The starting design was an antibody Fv modelled against methionine--tRNA ligase from the Patescibacteria group, possibly just one domain of that enzyme. Every structure and every effect on binding described here came from computation, not measurement.

Target sequence: MNANIGLKPQIKFEDFAKVDMRIGTIVSAENVEDSEKLIKLQVDFGDLGKRQILSGIKQWFKPKSLIGKQAAFVINIGPRKMIGLESEGMILAVEYDGKIILIVPKKKAKNGSLIS

Starting design: VH: QVQLQQSGAEVKKPGESLKISCKGSGYSFTNRRIGWVRQMPGKGLEWMGIINLSSSRTRYSPSFQGQVTISADKSISTAYMQWSSLKASDTAMYYCARATEEILTFGRFTSGFALNIWGQGTMVTVSS VL: DIQMTQSPSTLSASVGDRVTITCRASQSIDDSLAWYQQKPGKAPKLLIYQASILQSGVPSRFSGSESGTEFTLTISSLQPDDFATYYCQQNVDLPLTFGQGTKLEIK

In silico complex, binder last:
């Protein structure tokens, strides 16, 4: 189960403020050949620069369909190595009924826009 | 019950060919990776290579690249290791093993390369 | 290639002892480390993966931990069944590599 149905413990604003969430544009994407799950993304966060982010969305997305799209990311989690590649963030998604649904802005936002 | 059954012990002469087998049961054979590990007498474990049965992709340790061929026959749930010309230095125990599943949950990644189910081993002896 | 250096090569201990085996990676491997137990004449058995997660059916006296590139397997109270050779393995990148092994012997 992706998420437990129970409410997570209450937190203080200071805890929430530690999570750095941003809008970024996917400028390139390619499958990770030695992985069943990973797509390698290059994501443009504007003034914060570009980052490589590995995302476990291969089952639901073709790399070409992602190029040019914006999505929500956490950028202060990592870096982490996965199959010899570094990931400098995490794409935000909902797992629902065996599917992955990306969290995206309703309208285009400036790359690097803070989510609050 | 998940099991890997390997072919029986082999006694060979230098220069002979050999193909040993690793038959899986109790799980979907094509959705997993099968790794091969050598253990020379009295020595430690050496990773030889791995085959991804979903993609048919095979990867070898540099030490074994060109020395052995890893393959599979999905119709009979069997992976193979093959030598075209054995050497005395190939004398060893050879294990096949099923890799763990690749998992990515909440940013936690498990590569799917740890070896959780092992065959019983095939002893290969190469001598004049 | 990522080198895994195990210590000690041989460890003598008595039933009931707490024992610790260490494994050092030549570069960062995050938590992508497995521990295996092998008894004479038998195939290896996975004990721990992802540095600290016990494989199903492994007794709770086994635990794993990490600090930087150093990984530790601990047996909290040694049992007769635990005398074996232990191997670590990194699985962050190909080629996968094993430590050279630690033989745990009865004192």
């Amino acid at each position: 189960m992706n998420a437990n149905i129970g409410l997570k413990p209450q937190i203080k604003f200071e805890d929430f403020a530690k999570v750095d969430m941003r809008i970024g544009t996917i400028v390139s994407a390619e499958n990770v050949e030695d992985s069943e799950k990973l797509i390698k993304l290059q994501v443009d966060f504007g003034d914060l620069g570009k980052r490589q982010i590995l995302s476990g969305i291969k089952q639901w997305f073709k790399p070409k369909s992602l190029i040019g799209k914006q999505a929500a990311f956490v950028i202060n989690i990592g870096p982490r190595k996965m199959i010899g590649l570094e990931s400098e963030g995490m794409i935000l998604a909902v797992e629902y009924d065996g599917k992955i649904i990306l969290i995206v802005p309703k309208k285009k936002a400036k790359n690097g826009s803070l989510i609050s | 019950q998940v099991q890997l059954q390997q072919s029986g012990a082999e006694v060979k002469k230098p220069g002979e060919s050999l193909k040993i087998s690793c038959k899986g049961s109790g799980y979907s054979f094509t959705n997993r990776r099968i790794g091969w590990v050598r253990q020379m007498p009295g020595k430690g474990l050496e990773w030889m290579g791995i085959i991804n049965l979903s993609s048919s992709r095979t990867r070898y340790s540099p030490s074994f690249q060109g020395q052995v061929t890893i393959s599979a026959d999905k119709s009979i749930s069997t992976a193979y290791m093959q030598w075209s010309s054995l050497k005395a230095s190939d004398t060893a125990m050879y294990y096949c093993a099923r890799a763990t599943e690749e998992i990515l949950t909440f940013g936690r990644f498990t590569s799917g390369f740890a070896l959780n189910i092992w065959g019983q081993g095939t002893m290969v002896t190469v001598s004049s | 290639d990522i080198q895994m250096t195990q210590s000690p090569s041989t460890l003598s201990a008595s039933v009931g002892d707490r024992v610790t085996i260490t494994c050092r990676a030549s570069q960062s491997i995050d938590d992508s480390l497995a521990w295996y137990q092998q008894k004479p004449g038998k195939a290896p058995k996975l004990l721990i993966y992802q540095a600290s997660i016990l494989q199903s059916g492994v007794p709770s006296r086994f635990s794993g931990s990490e600090s930087g590139t150093e990984f530790t397997l601990t047996i909290s109270s040694l049992q007769p069944d635990d005398f074996a050779t232990y191997y670590c393995q990194q699985n962050v990148d190909l080629p996968l590599t094993f430590g050279q092994g630690t033989k745990l012997e009865i004192k």

Binder residues are marked HC (heavy chain) or LC (light chain), and unmarked residues belong to the target. Numbering is sequential along each chain and follows no antibody scheme.

The Fv sat across two patches. At the target's acidic loop, HC Arg57 formed salt bridges with Glu33 and Asp34, and HC Arg59 with Asp34. HC Arg33 hydrogen-bonded to the Asp34 backbone, HC Asn52 to Glu36, and HC Glu102 to Ser35 and the backbone of Glu36 and Lys37.

The second patch was more hydrophobic. HC Phe109 lay against Leu38, Met82 and Ile83, with HC Phe113 also on Ile83. LC Asp30 met Arg80 and LC Asp93 met Gly84, while LC Val92 rested on Lys81 and made backbone hydrogen bonds with Ile83 and Gly84.

## Trial 1: HC position 107

HC p.Gly107Glu was predicted to diminish binding. This CDR-H3 glycine had only grazed Arg80, Met82 and Met90, and with glutamate the Fv could not be placed reliably. A nearby arginine might seem to invite an acid, but the loop may have needed glycine's small size or backbone freedom. The starting design was kept.

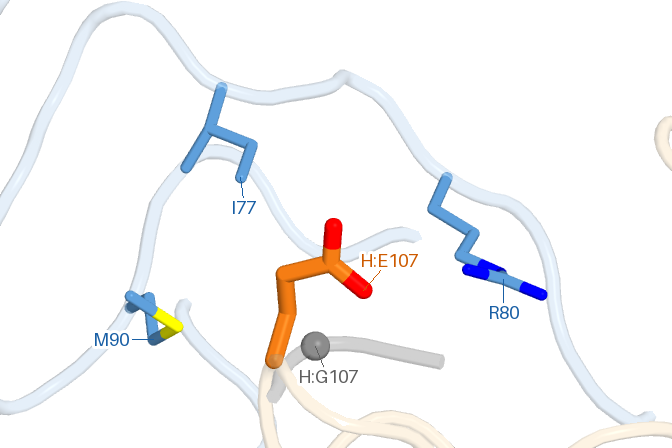
HC p.Gly107Glu near Ile77, Arg80 and Met90, with the old side chain gray, the new one orange and target residues blue. Dashes in these pictures mark polar contacts in a single prediction; the text goes by what most predictions agree on, which may be fewer bonds.

## Trial 2: HC position 109

HC p.Phe109Asn was expected to hurt. The CDR-H3 phenyl ring had covered Leu38, Met82 and Ile83, whereas the variant had no dependable binding arrangement. A small polar amide is probably a poor partner for those greasy side chains, and the substitution was dropped.

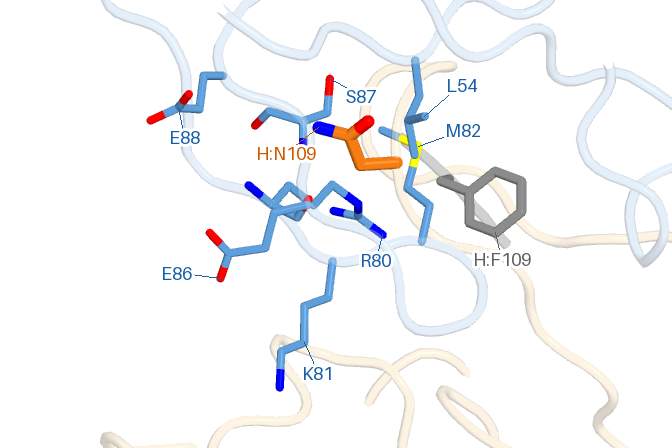
HC p.Phe109Asn laid onto the earlier design's pose, near Arg80, Lys81 and Met82.

## Trial 3: HC positions 57, 103 and 106

Together, HC p.Arg57Lys + p.Ile103Glu + p.Phe106Leu left predicted binding about the same. In CDR-H2, HC Lys57 lost arginine's salt bridges and only brushed Glu33, but HC Arg59 picked up a bridge to Glu33, perhaps compensating. In CDR-H3, HC Glu103 stayed as marginal to Lys37 as isoleucine had been, and HC Leu106 gave up a faint contact with Met90. None was carried forward.

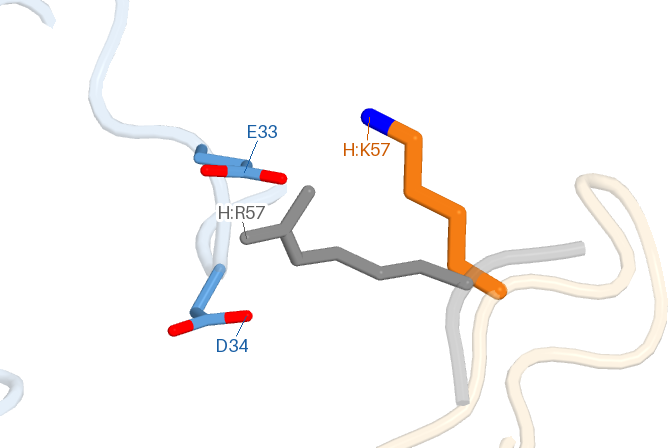
HC p.Arg57Lys beside Glu33 and Asp34.

## Trial 4: LC position 28

LC p.Ser28Thr was expected neither to help nor to hurt. Serine and threonine alike only skimmed Lys81 from CDR-L1, so an extra methyl group at the rim apparently had little to engage. Serine stayed.

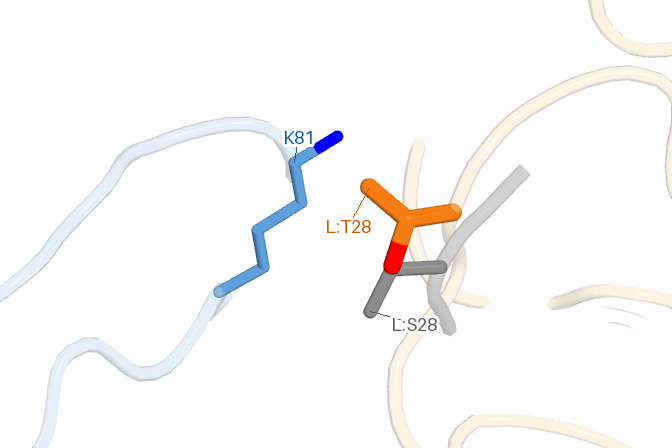
LC p.Ser28Thr next to Lys81.

## Trial 5: LC position 93

With LC p.Asp93Ser, predicted binding hardly moved. The CDR-L3 aspartate had rested against Gly84, and serine made lighter contact there. The acid had no salt bridge in this design, which may be why losing its charge cost so little. The substitution was not kept.

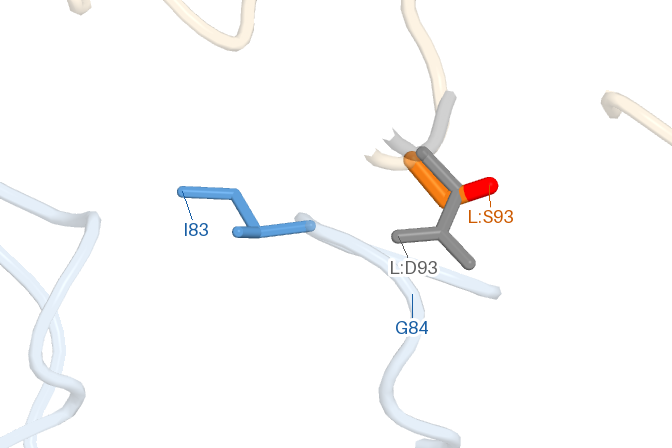
LC p.Asp93Ser alongside Ile83 and Gly84.

## Trial 6: HC position 109

HC p.Phe109Asp was predicted to diminish binding sharply. The ring's contacts with Leu38, Met82 and Ile83 gave way to an uncertain placement of the whole Fv. Burying a carboxylate among nonpolar groups means stripping away its water with little in return, which could explain why aspartate fared worse than asparagine. Phenylalanine stayed.

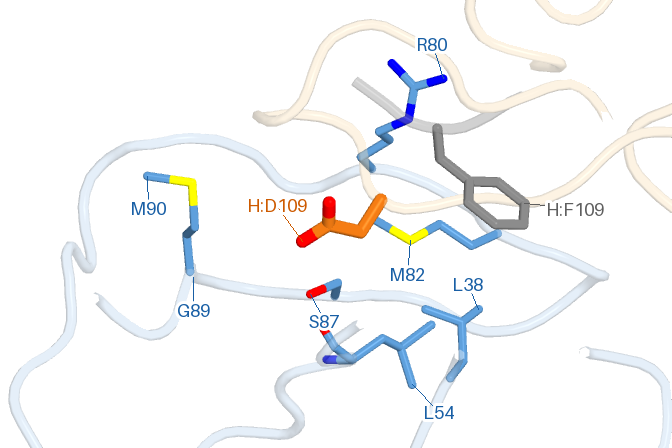
HC p.Phe109Asp laid onto the earlier design's pose, near Leu38, Arg80, Met82 and Met90.

## Trial 7: HC positions 54, 106 and 107

The combination HC p.Ser54Asn + p.Phe106Asp + p.Gly107Asp was expected to hurt badly and was discarded. HC Ser54 in CDR-H2 had no consistent partner, while HC Phe106 had lightly touched Met90, and HC Gly107 had been just within reach of Arg80, Met82 and Met90. The variant gave no trustworthy pose. Adjacent acids near methionines seem unfavorable, and replacing the glycine echoed trial 1, but the blame could not be divided.

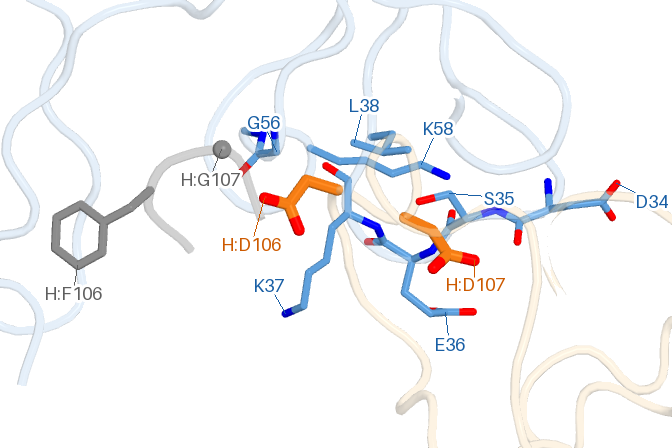
HC p.Phe106Asp + p.Gly107Asp laid onto the earlier design's pose, with Lys37, Leu38 and Gly56 among the target residues drawn.

## Trial 8: LC position 94

A large drop in binding was predicted for LC p.Leu94Lys. The CDR-L3 leucine had sat at the edge of Asp34, so a salt bridge looked possible, yet the variant could not be positioned with confidence. That faint contact did not explain so large a loss. One possibility is an unwelcome extra positive charge near the HC arginines already serving Asp34. Lysine was rejected.

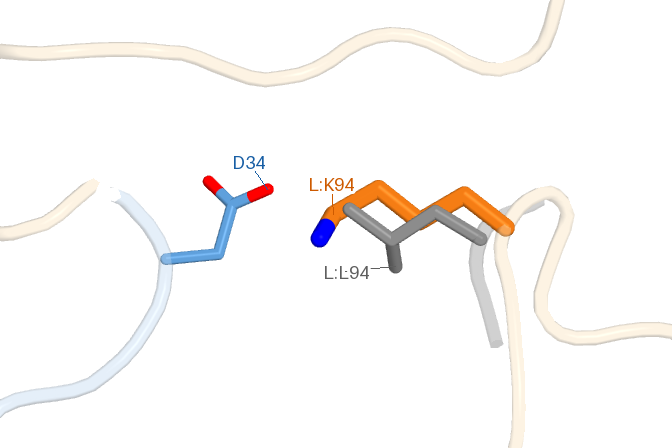
LC p.Leu94Lys laid onto the earlier design's pose, near Asp34.

## Trial 9: HC position 109

HC p.Phe109Leu was expected to hurt as well. Leucine kept the position nonpolar, but no reliable pose emerged to replace the one with the ring on Leu38, Met82 and Ile83. Taken with asparagine and aspartate, this suggested that the patch needed the size or flat shape of the ring as well as its hydrophobicity. The starting design remained the best design so far.

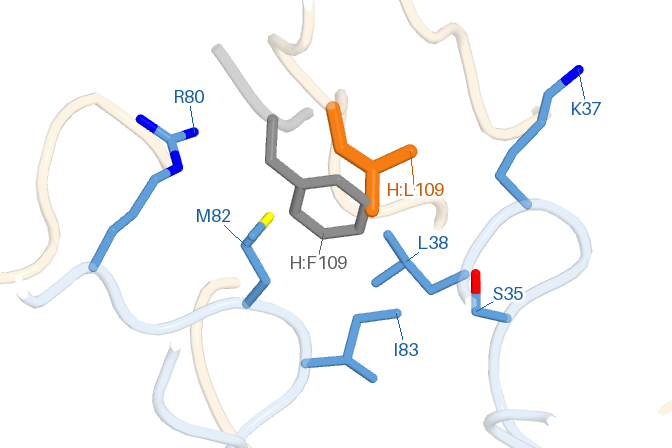
HC p.Phe109Leu with Leu38, Met82 and Ile83.

## Trial 10: LC position 94

LC p.Leu94Phe was predicted to boost binding. Where leucine had scarcely reached Asp34, phenylalanine settled against it. A larger, uncharged side chain plausibly filled space at the interface without the electrostatic cost that lysine may have brought. This variant became the best design so far.

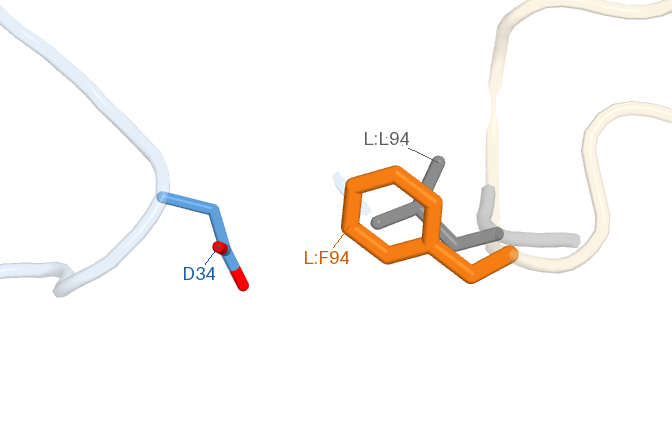
LC p.Leu94Phe beside Asp34.

## Trial 11: HC positions 104 and 111, LC position 92

HC p.Leu104Tyr + HC p.Ser111Asn + LC p.Val92Ala was expected to help, and all three substitutions were carried forward. In CDR-H3, HC Tyr104 extended leucine's contact with Gly56 to Ser55, and HC Asn111 hydrogen-bonded to the Ile83 backbone where serine had lacked a regular partner. In CDR-L3, LC Ala92 still rested on Lys81 but lost the backbone bonds to Ile83 and Gly84.

Elsewhere, HC Phe106 gained packing and a backbone hydrogen bond with Glu95, while HC Glu102 stopped leaning on Glu36 and LC Phe94 on Asp34. Broader coverage by CDR-H3 may have outweighed the losses, though no single substitution could be credited.

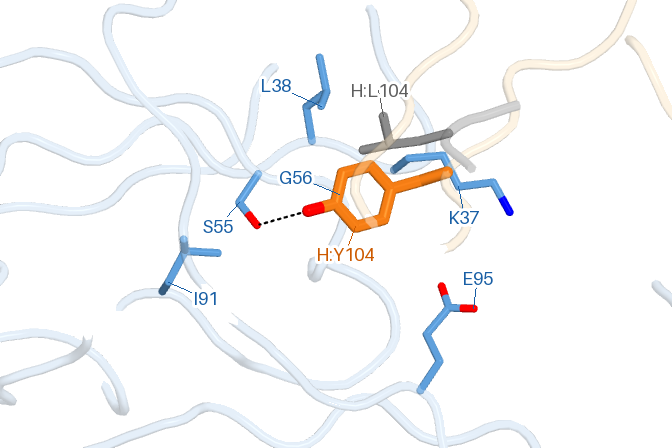
HC p.Leu104Tyr near Leu38, Ser55, Gly56 and Glu95.

## Trial 12: HC position 106

HC p.Phe106Gln made no clear difference to predicted binding. The ring had by now been lying on Met1, Ala3 and Glu95. Glutamine lost that packing but kept the backbone hydrogen bond to Glu95, which needs no particular side chain. HC Thr105 also left Met1, while new contacts from HC Asn52 and HC Glu102 to Glu36, and from HC Tyr104 to Leu38, may have offset the losses. Phenylalanine was retained.

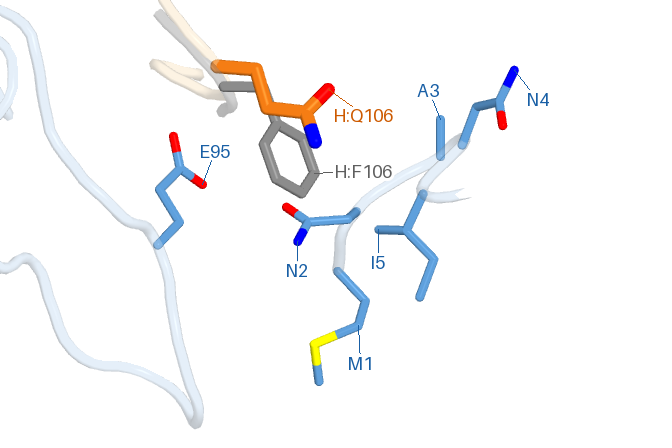
HC p.Phe106Gln near Met1, Ala3, Ile5 and Glu95.

## Trial 13: HC position 103

HC p.Ile103Thr was predicted to boost binding, giving a new best design so far. Isoleucine had no lasting target contact in the preceding design, threonine only brushed Lys37, and HC Thr105 lost its contact with Met1. These contacts did not account for the gain. A smaller, polar residue that keeps isoleucine's beta branch may simply have suited this part of CDR-H3.

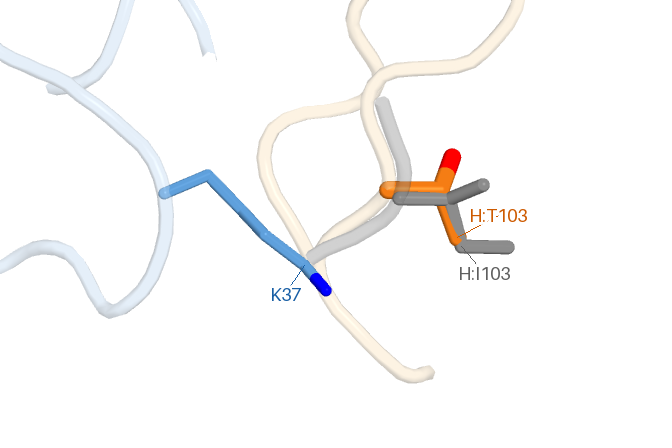
HC p.Ile103Thr next to Lys37.

## Trial 14: LC position 93

LC p.Asp93Tyr was expected to hurt. Unlike in trial 5, the aspartate now formed a salt bridge with Lys81. Tyrosine traded that for a hydrogen bond to Lys81 and packing against Lys81 and Gly84. HC Tyr104 reached Leu38 and LC Ala92 regained its backbone bond with Gly84, but HC Asn52 and HC Arg57 lost contacts with Asp34, and HC Asn111 its bond to Ile83. Since serine had been tolerated earlier, the ring's bulk may have mattered as much as the lost charge. Aspartate stayed.

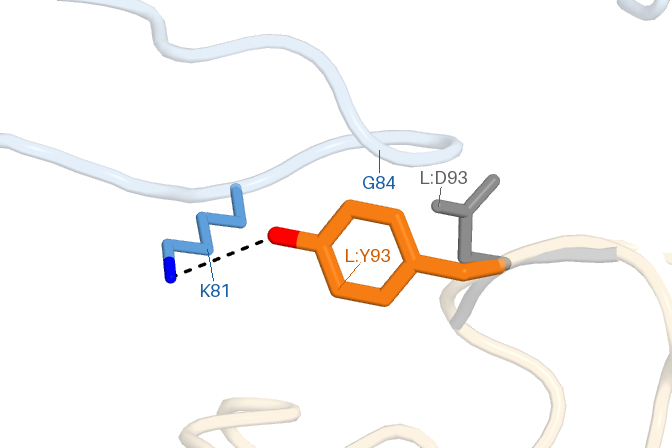
LC p.Asp93Tyr with Lys81 and Gly84, the old binder laid onto the new pose.

## Trial 15: HC position 104

For HC p.Tyr104Gly, the prediction was greatly diminished binding. Tyrosine had covered Ser55 and Gly56, whereas glycine only grazed Lys37 and Gly56, and the Fv shifted. HC Glu102 lost its bond to the Lys37 backbone, and HC Asn52 and HC Arg57 lost contacts with Asp34. New contacts from HC Asn52 to Glu36, HC Glu102 to Ile83 and HC Thr105 to Ser55 did not compensate. Removing the ring probably both left a gap and loosened the loop, so tyrosine was kept.

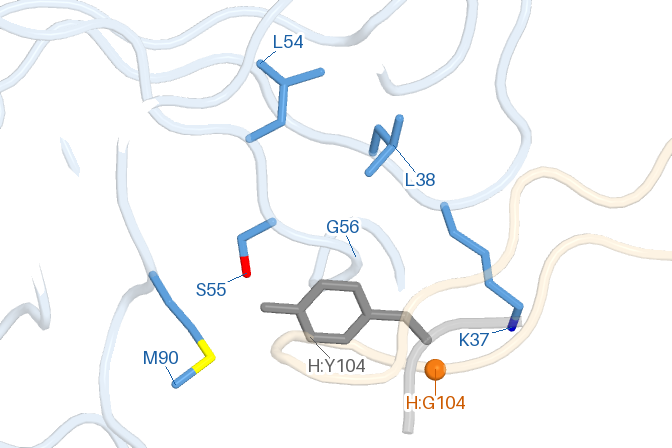
HC p.Tyr104Gly near Lys37, Leu38, Ser55 and Gly56.

## Trial 16: HC position 33

HC p.Arg33Trp was predicted to diminish binding and was not adopted. The CDR-H1 arginine had hydrogen-bonded to the Asp34 backbone, while tryptophan merely lay against that residue. HC Asn52 and HC Arg57 lost Asp34 contacts too. Gains at the other patch, from HC Asn111 to the Lys81 backbone and from LC Ala92 and LC Asp93 to Gly84, fell short. The acidic loop seemed to prefer a positively charged hydrogen-bond donor here to aromatic bulk.

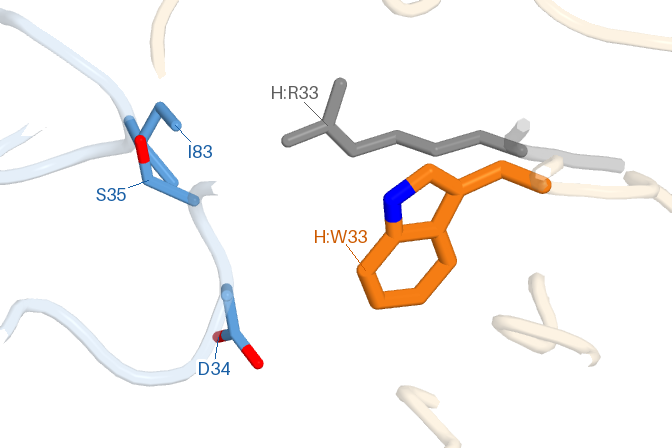
HC p.Arg33Trp near Asp34, Ser35 and Ile83.

## Trial 17: HC positions 102, 104 and 107

HC p.Glu102Ser + p.Tyr104Ser + p.Gly107Tyr was expected to hurt severely, and no credible pose was found. Beforehand, HC Glu102 had bonded to Ser35 and the Lys37 backbone, HC Tyr104 had covered Ser55 and Gly56, and HC Gly107 had made a backbone hydrogen bond to Arg80. Shrinking the tyrosine and enlarging the glycine both resembled earlier losses, so the cost of losing the glutamate could not be isolated. All three were discarded.

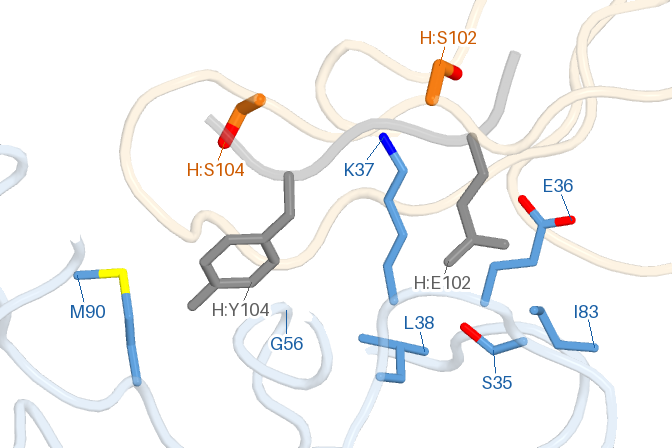
HC p.Glu102Ser + p.Tyr104Ser near Ser35, Lys37, Leu38 and Gly56.

## The final design

The overall best came from trial 13 and carried HC p.Ile103Thr + p.Leu104Tyr + p.Ser111Asn with LC p.Val92Ala + p.Leu94Phe. It was predicted to bind far better than the start, although confidence in its modelled interface was only moderate. In that model, LC Phe94 lay against Gly84, and HC Phe106 against Ala3, Ile5 and Glu95.

Final design: VH: QVQLQQSGAEVKKPGESLKISCKGSGYSFTNRRIGWVRQMPGKGLEWMGIINLSSSRTRYSPSFQGQVTISADKSISTAYMQWSSLKASDTAMYYCARATEETYTFGRFTNGFALNIWGQGTMVTVSS VL: DIQMTQSPSTLSASVGDRVTITCRASQSIDDSLAWYQQKPGKAPKLLIYQASILQSGVPSRFSGSESGTEFTLTISSLQPDDFATYYCQQNADFPLTFGQGTKLEIK

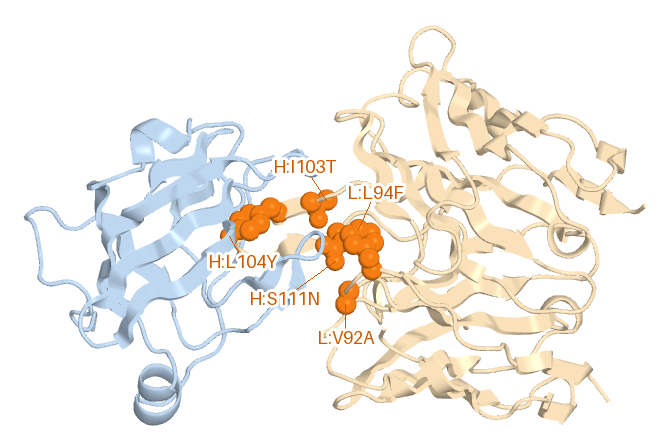
The whole final complex, with the target pale blue, the binder pale orange and side chains that differ from the start as orange spheres.

## What the target wanted

The predictions favored a large aromatic side chain at HC Phe109 over Leu38, Met82 and Ile83, supported by HC Phe113, and substantial bulk at HC Tyr104 over Ser55 and Gly56. Between them they favored HC Gly107, whose backbone met Arg80. At the acidic loop, they favored HC Arg33 on Asp34, with HC Asn52 and HC Glu102 supplying further hydrogen bonds, though those two were never tested alone.

Around the Lys81 to Gly84 stretch, the favored design offered an uncharged ring at LC Phe94, an acid at LC Asp93 and an amide at HC Asn111, the last supported only in combination, as was LC Ala92. HC Thr103 was preferred for unclear reasons, while LC position 28 and HC position 106 tolerated some variation.

The predictions argued against shrinking HC Phe109 or HC Tyr104, enlarging HC Gly107, putting lysine at LC position 94, and trading the charged residues at HC position 33 or LC position 93 for bulky rings.